The target was the head-to-tail stopper.

Target sequence: MTFPAQFDVQYEKYRAGAKNAHGNAVDAWDPPVPRKVIGWGPPQSSQPEPKLAGHDREVVDIEVMVPPDWTSGHRDRITLPGEGITQQIGGVESTAGNPFGWVPGHIINVRRVDG

Starting antibody Fv: VH: QVQLQESGPGLVAPSQSLSITCTVSGFSLKRHIINWVRQPPGKGLEWLGMILRGGNVFYNSALKSRLSISKDNSKSQVFLKMNSLHTDDTARYYCARLDKYGMDYWGQGTTVTVSS VL: DIVLTQSPASLSASVGETVTITCRASGNIENALAWYQQKQGKSPQLLVYYASNLADGVPSRFSGSGSGTQYSLKINSLQPDDFGSYYCQHYYDGITFGGGTKLEIK

Predicted complex (target, then binder):
């Protein structure tokens, strides 16, 4: 049971523990692969306050609506057409327990990546 | 103070296209989902499609080959275009805001008559 | 595609009566169902969401119930302002309206 996941995005899985030639920790991501999502947009809110997510309470720029079988994790990257590269904050949020969840599936919270 | 208002052509010939504009006020278009619904005279409501907050669009599967929905957040406007009109496309056309509670605010609608 | 079948298609009733309108879904919609009232010449208005929750400002003589594939709207003690058309609508895997029920004064 889902709205169709018909919109292509590019997904990059974060690889913890990567090191540069000097042995220093660096951030690394797998090569981009295409995946399909239901849609995206700014957080739905009746308040002016920013949406925060994750352990560090980061500001959520975009909610991405994903199918129920979607897997991804903190710091994974998603390039959204028209929005550029974004990075996931925290884990996948389920909408299945939301009594007002008219769009079935899950949400991932992302922030825009500068440069 | 939430308000939606449809503006359309009134009378259109068969095989032509219709364009309807929904102008919204009192809320942020970029943070809400807008639906298009029509109602032929004396008949029930028919969902046409919706545009998500970020611009993704879902259409009624029976009509999707003829429909296009888009929006301009800076003008607070949502657009419906329907091609290849038939006389049974005669209806009152509504835009409605979808919130997690349902379609909570509707425009007053605009009547489109398809007649030669 | 999930289809909603409303019954009856029309209903005549008197002020003070209690009426029930039903909406049957062709598959389980898990309470993702809303009810709308449309008075003659007016836009639809939301009455009930998520099968049983009243929208703001809706009188308590309206109630929604049901689960799975079977849903109902009950109107106790009909008032003159209640006459009009009623539509169910699901939002489970898309959006579809029922065919409507016209409630007329007897």
């Amino acid at each position: 049971m889902t709205f169709p996941a018909q919109f292509d995005v590019q997904y990059e899985k974060y690889r913890a523990g990567a090191k540069n030639a000097h042995g220093n920790a660096v951030d690394a991501w797998d090569p981009p692969v295409p995946r399909k999502v239901i849609g995206w947009g700014p957080p739905q809110s009746s308040q002016p306050e920013p949406k925060l997510a994750g352990h560090d309470r980061e500001v959520v720029d975009i909610e991405v609506m994903v199918p129920p079988d979607w897997t991804s994790g903190h710091r994974d990257r998603i390039t959204l057409p028209g929005e550029g590269i974004t990075q996931q904050i925290g884990g996948v949020e389920s909408t299945a327990g939301n009594p007002f969840g008219w769009v079935p599936g899950h949400i991932i919270n992302v922030r825009r990546v500068d440069g | 103070q939430v308000q939606l208002q449809e503006s359309g052509p009134g009378l259109v010939a068969p095989s032509q296209s219709l364009s309807i504009t929904c102008t919204v006020s009192g809320f942020s278009l970029k943070r809400h989902i807008i639906n298009w619904v029509r109602q032929p005279p004396g008949k029930g409501l028919e969902w046409l499609g919706m545009i998500l907050r970020g611009g993704n669009v879902f259409y009624n599967s029976a009509l999707k080959s003829r429909l296009s929905i888009s929006k301009d957040n800076s003008k607070s406007q949502v657009f419906l275009k329907m091609n290849s009109l038939h006389t049974d496309d005669t209806a009152r056309y509504y835009c409605a805001r979808l919130d997690k509670y349902g379609m909570d605010y509707w425009g007053q609608g605009t009547t489109v008559t398809v007649s030669s | 595609d999930i289809v909603l079948t409303q019954s009856p298609a029309s209903l005549s009733a008197s002020v003070g009566e209690t009426v029930t309108i039903t909406c049957r879904a062709s598959g389980n919609i898990e309470n993702a169902l809303a009810w709308y009232q449309q008075k003659q010449g007016k836009s639809p208005q939301l009455l009930v969401y998520y099968a049983s929750n009243l929208a703001d400002g809706v009188p308590s003589r309206f109630s929604g119930s049901g689960s799975g594939t079977q849903y109902s709207l009950k109107i106790n003690s009909l008032q003159p302002d209640d006459f009009g058309s009623y539509y169910c609508q699901h939002y489970y895997d898309g959006i579809t309206f029922g065919g409507g029920t016209k409630l007329e004064i007897k």

Every structure and binding effect here came from a prediction model, so treat them as plausible guesses rather than measurements.

Round 1 paired H:Asn56Gln with H:Asp99Phe (H: and L: mark the heavy and light chains, each numbered sequentially; target residues have no prefix). H:Asn56, in CDR-H2, lay against Phe7, Gly39 and Trp40 and hydrogen-bonded to the Trp40 backbone. H:Asp99, in CDR-H3, grazed Gln44 and Trp102. Predicted binding was stronger, and this became the template. The glutamine kept the same contacts while the phenylalanine settled against Gln44. That added packing may have helped, but neither substitution was tested alone.

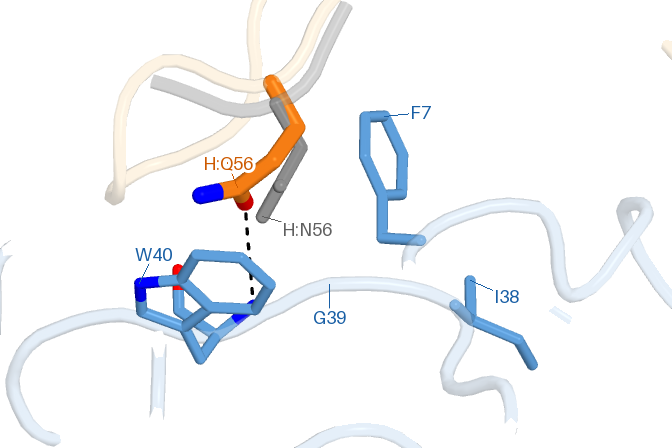
H:Asn56Gln beside Phe7, Gly39 and Trp40, with the old side chain gray, the new one orange and target residues blue. Here and below, any dashes link polar atoms that lie close in one sampled model; a bond that most other predictions lack is treated as absent in the text.

Round 2 made H:Phe58Tyr, where the CDR-H2 ring sat among Phe3, Pro4, Phe7 and Ile38. It ranked better and was carried forward. Tyrosine kept that packing, reached Gln6 and hydrogen-bonded to the Pro4 and Ile38 backbones. Its hydroxyl probably satisfied polar groups bordering a hydrophobic patch.

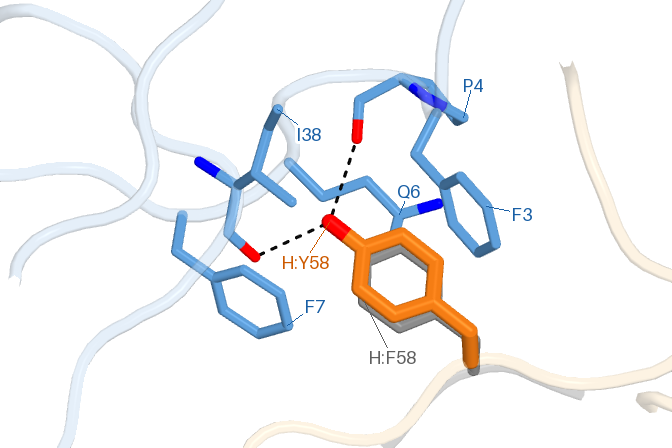
H:Phe58Tyr among Phe3, Pro4, Gln6, Phe7 and Ile38.

Round 3 combined H:Arg31His and L:Tyr91Phe. The CDR-H1 arginine bonded to the Pro43 backbone, and the CDR-L3 tyrosine leaned on Trp102. The ranking hardly moved, so the template stayed. Histidine traded the bond for packing against Pro42, perhaps an even exchange, while phenylalanine only brushed Phe3.

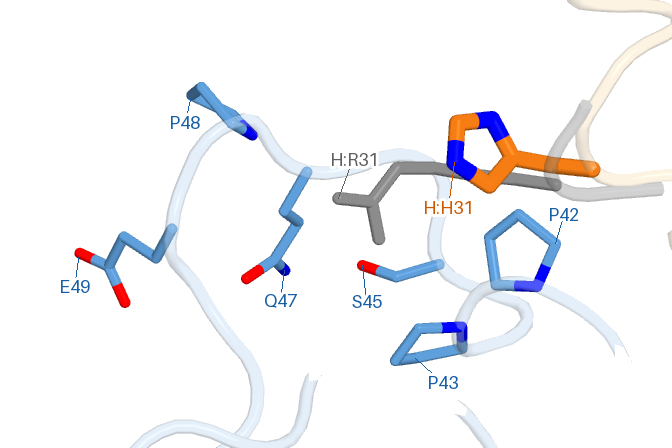
H:Arg31His near Pro42 and Pro43.

Round 4 tried H:Gln56Trp, at the Trp40 backbone contact, with H:Tyr101Asn, whose CDR-H3 tyrosine touched and hydrogen-bonded to Asn98. The predicted loss was large. No reliable pose emerged, so crowding by the bulky tryptophan was only a guess.

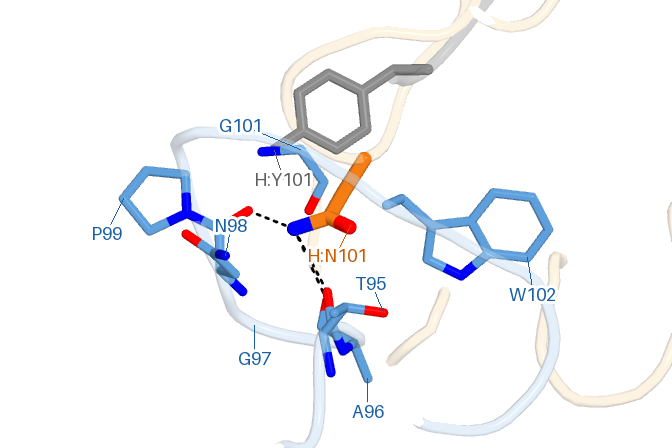
H:Tyr101Asn near Asn98, Pro99 and Trp102.

Round 5 brought H:Tyr58Ser, L:Tyr49Arg and L:Tyr91Phe. H:Tyr58 filled the Phe3/Phe7 patch, framework residue L:Tyr49 had no stable partner, and L:Tyr91 met Trp102. This ranked far worse. Serine merely skimmed Phe3, arginine found no partner, and phenylalanine retained Trp102, making the emptied patch the likeliest cause.

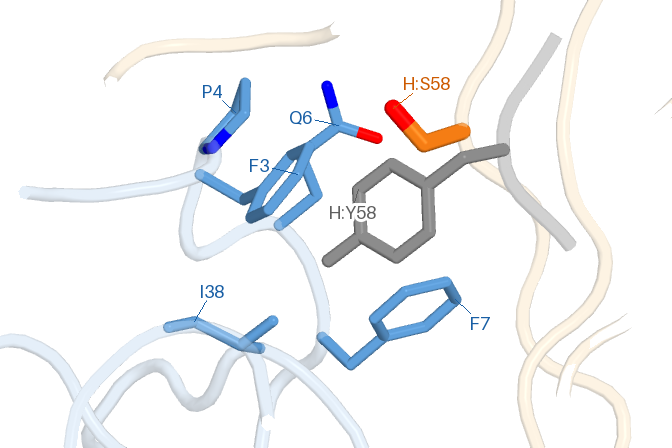
H:Tyr58Ser facing Phe3, Phe7 and Ile38.

Round 6 changed the same tyrosine with H:Tyr58Gln, alongside L:Ala32Tyr and L:Asp93Asn. L:Ala32 made no lasting contact, and L:Asp93 grazed the target's first three residues. By the model, binding was less likely. Glutamine kept both backbone bonds but packed only against Phe3. L:Tyr32 reached Asn98, Pro104 and the Thr95 backbone, and L:Asn93 met Met1 and Thr2, apparently without making up for the missing ring.

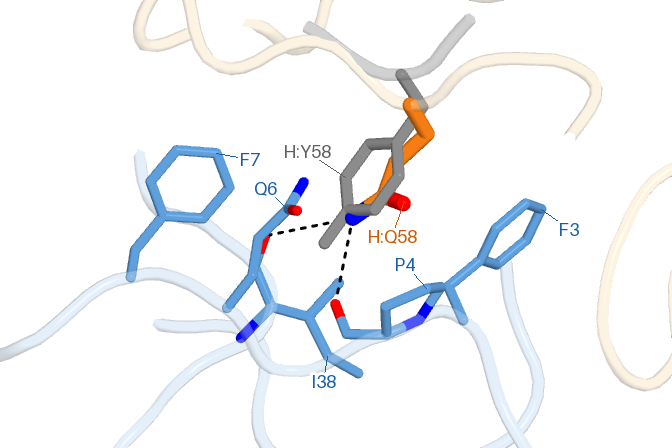
H:Tyr58Gln beside Phe3, Pro4 and Ile38.

Round 7 tested H:Tyr58Lys alone, replacing the ring in the Phe3/Phe7 patch. Predicted binding was much weaker. Lysine bonded to Gln6 and the Pro4 and Ile38 backbones but lost the packing, suggesting that hydrogen bonds alone were not enough here.

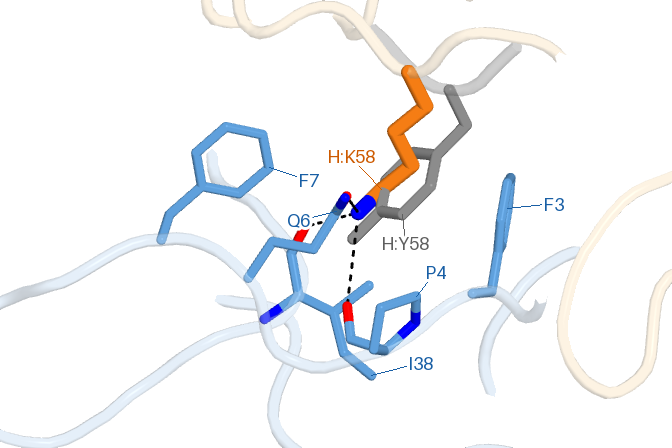
H:Tyr58Lys near Pro4, Gln6 and Ile38.

Round 8 made L:Tyr49Phe, L:Tyr50Phe and L:Tyr92Thr. The first two tyrosines lacked stable contacts in the template, and the third brushed Met1, Thr2 and Val103. Predicted binding was essentially unchanged, and none was kept. L:Phe49 grazed Pro99, L:Phe50 rested on it, and L:Thr92 met Met1 and bonded backbone to backbone with Phe3. The contacts did not explain the lack of gain.

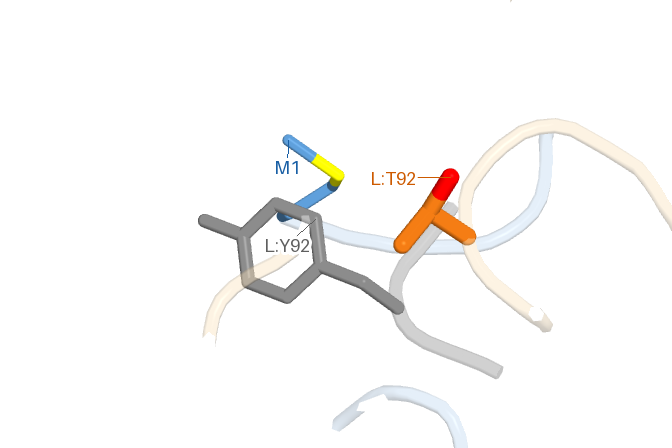
L:Tyr92Thr beside Met1.

Round 9 introduced L:Tyr50Trp at a CDR-L2 position with no regular partner. It ranked level with the template, which stayed. Tryptophan found no partner either, so ring size probably mattered little there.

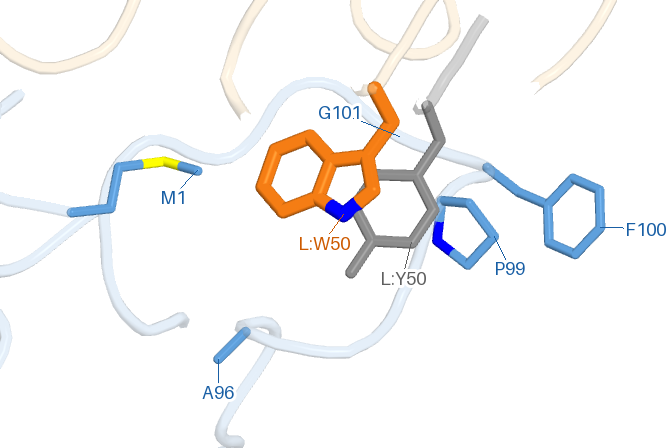
L:Tyr50Trp with Ala96, Pro99 and Phe100.

Round 10 was H:Gln56Met, replacing the amide bonded to the Trp40 backbone. The result was a predicted loss. Methionine still lay against Phe7, Gly39 and Trp40 but lacked the hydrogen bond, which pointed to the value of the amide.

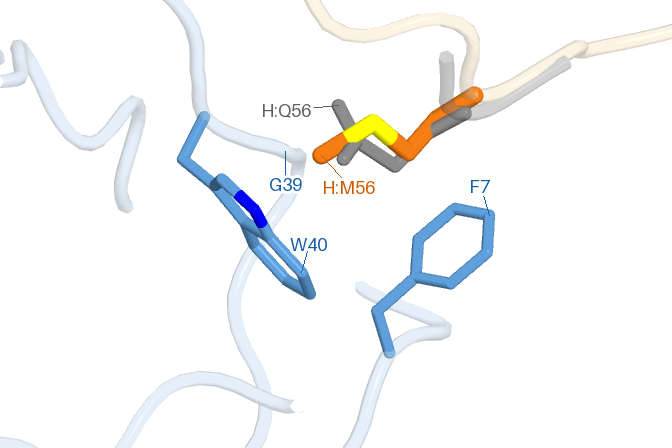
H:Gln56Met against Phe7, Gly39 and Trp40.

Round 11 combined H:Gly54Arg, H:Val57Lys and H:Lys100Ser. The glycine shared a backbone hydrogen bond with Trp40, the valine grazed Gln6 and Phe7, and the lysine grazed Gln44 and Trp102. The model made binding far less likely. H:Arg54 touched Trp40 and Pro42 and formed a salt bridge with Glu83, but sat near the like-charged Arg112. H:Lys57 brushed Gln6, and H:Ser100 gained a backbone bond to Trp102. Both H:54 and H:56 lost their bonds to Trp40, plausibly the main damage.

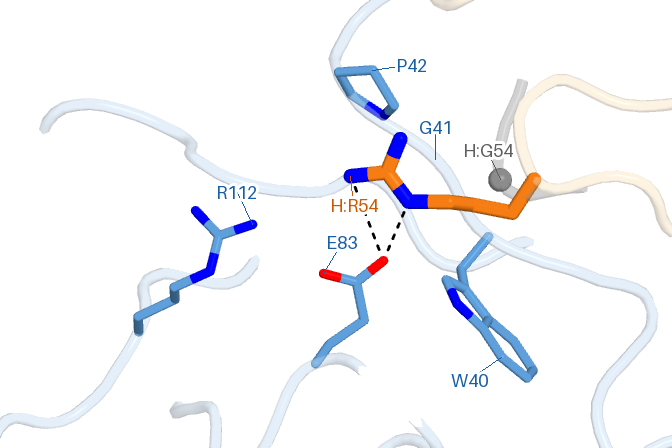
H:Gly54Arg among Trp40, Pro42, Glu83 and Arg112.

Round 12 tried H:Arg53Ser, H:Phe99Ser and L:Gly94Met. The arginine had a salt bridge to Glu63, a bond to the Pro42 backbone and contact with Gln44. The phenylalanine covered Gln44 and Ser45, and the glycine skimmed Phe3. The ranking was about the same, leaving the template in place. Both serines largely let go, while methionine reached Pro4 and H:Val57 gained a backbone bond to Gln6. Either the gains offset the losses, or the lost contacts were worth little.

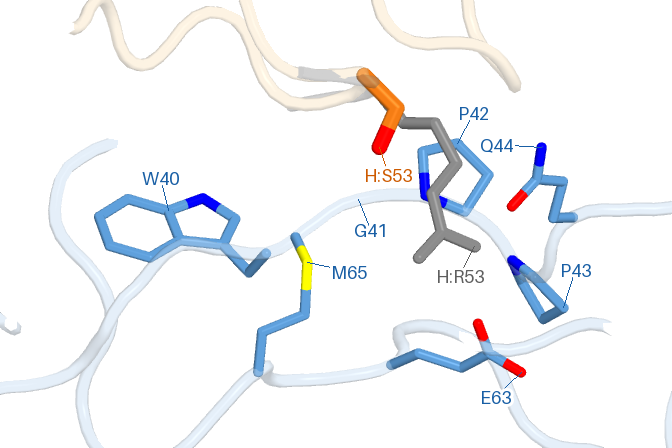
H:Arg53Ser near Pro42, Gln44 and Glu63.

Round 13 paired H:Gly54Ile, at the backbone bond to Trp40, with L:Tyr92Val, at a light contact with Met1, Thr2 and Val103. Predicted binding weakened. Isoleucine touched Trp40 without the bond, and valine held no contact. As with arginine, a side chain at H:54 seemed to disturb the close backbone approach that glycine allowed.

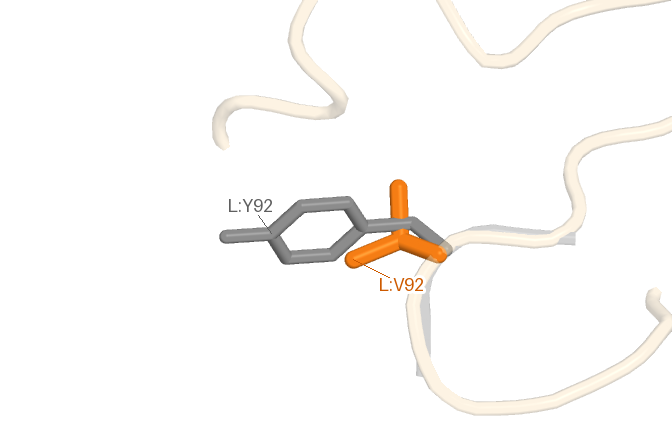
L:Tyr92Val, with the old binder overlaid on the new pose and no target residue close enough to draw.

Round 14 made H:Leu52Ile and H:Gln56Ser. The leucine lightly touched Ile38, Gly39 and Met65, next to the glutamine's hold on Phe7, Gly39 and Trp40. The pair ranked much worse, and the model could not place the antibody with confidence. Serine may have been too short to reach Trp40, though the isoleucine could also have contributed.

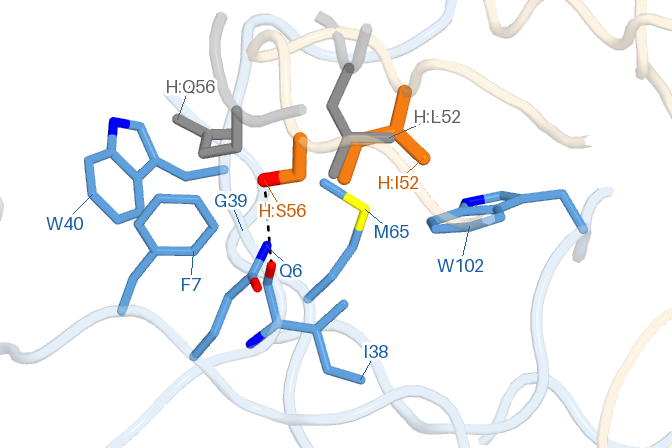
H:Gln56Ser and H:Leu52Ile near Phe7, Ile38, Trp40 and Met65.

Round 15 tested H:Tyr58Val, removing the tyrosine that bonded to Pro4 and Ile38. A large predicted loss followed. Valine touched only Phe3 and Phe7 and made neither bond, so a small hydrophobic group apparently could not fill the role.

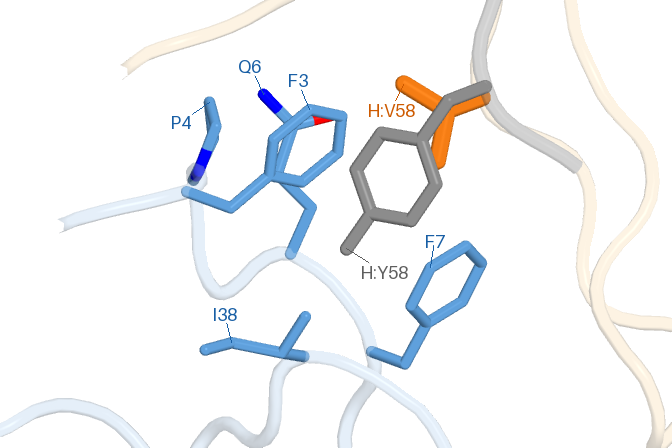
H:Tyr58Val facing Phe3, Pro4, Phe7 and Ile38.

Round 16 combined H:Gln56Ser, H:Tyr58Lys and L:Tyr50Ala. The heavy-chain residues held the Trp40 strand and the Phe3/Phe7 patch, while L:Tyr50 had no steady partner. Binding was predicted to be far weaker. There was no trustworthy pose to read, but the lysine alone had already been very costly.

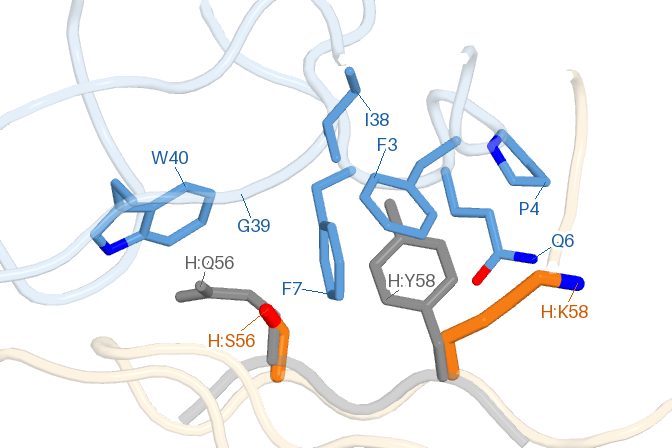
H:Tyr58Lys and H:Gln56Ser near Phe3, Phe7, Ile38 and Trp40.

Round 17 brought H:Lys30Arg, L:Ala32Tyr and L:Gly94Thr. The CDR-H1 lysine grazed Pro42, the CDR-L1 alanine had no stable contact, and the CDR-L3 glycine brushed Phe3. This gave a predicted gain and became the template. Arginine packed against Pro42 and tyrosine against Met1, while threonine still only brushed Phe3. Elsewhere, H:Ile33 met Trp102, L:Tyr91 reached Met1, and L:Tyr92 formed a backbone bond with Thr2. A closer fit around the target's N-terminus may have helped, though no single substitution could be credited.

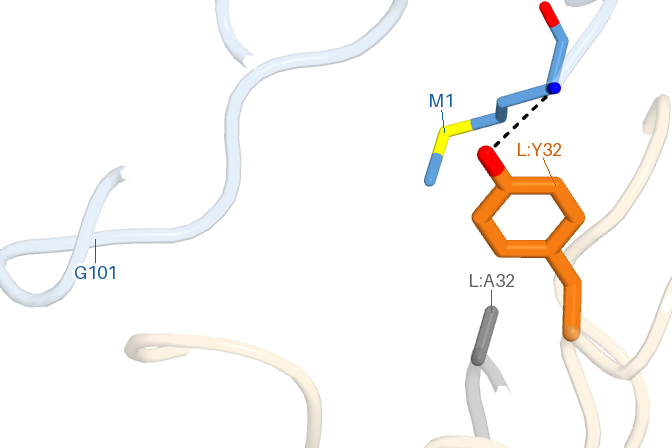
L:Ala32Tyr near Met1 and Gly101.

That design was the best overall and ranked far better than the start, with a confidently predicted interface. It carried H:Lys30Arg, H:Asn56Gln, H:Phe58Tyr, H:Asp99Phe, L:Ala32Tyr and L:Gly94Thr.

Final sequence: VH: QVQLQESGPGLVAPSQSLSITCTVSGFSLRRHIINWVRQPPGKGLEWLGMILRGGQVYYNSALKSRLSISKDNSKSQVFLKMNSLHTDDTARYYCARLFKYGMDYWGQGTTVTVSS VL: DIVLTQSPASLSASVGETVTITCRASGNIENYLAWYQQKQGKSPQLLVYYASNLADGVPSRFSGSGSGTQYSLKINSLQPDDFGSYYCQHYYDTITFGGGTKLEIK

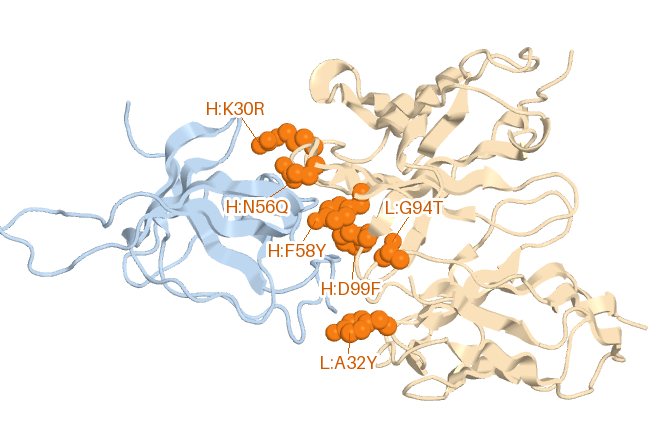
The final complex, with the target pale blue, the binder pale orange and side chains that differ from the start as orange spheres.

Overall, the predictions favored a binder anchored through CDR-H2. H:58 did best as tyrosine, combining aromatic packing on Phe3 and Phe7 with bonds to the Pro4 and Ile38 backbones. H:56 suited an amide and H:54 a glycine, both bonding to the Trp40 backbone. Around that core, the best model placed H:Ile33, H:Met50, H:Leu98 and L:Tyr91 against Trp102, and light-chain tyrosines around Met1. L:50 tolerated other aromatics, and even the Glu63 salt bridge was dispensable in one combination. The changes to avoid, by these predictions, were a nonaromatic residue at H:58, loss of the amide at H:56, and a bulky side chain at H:54.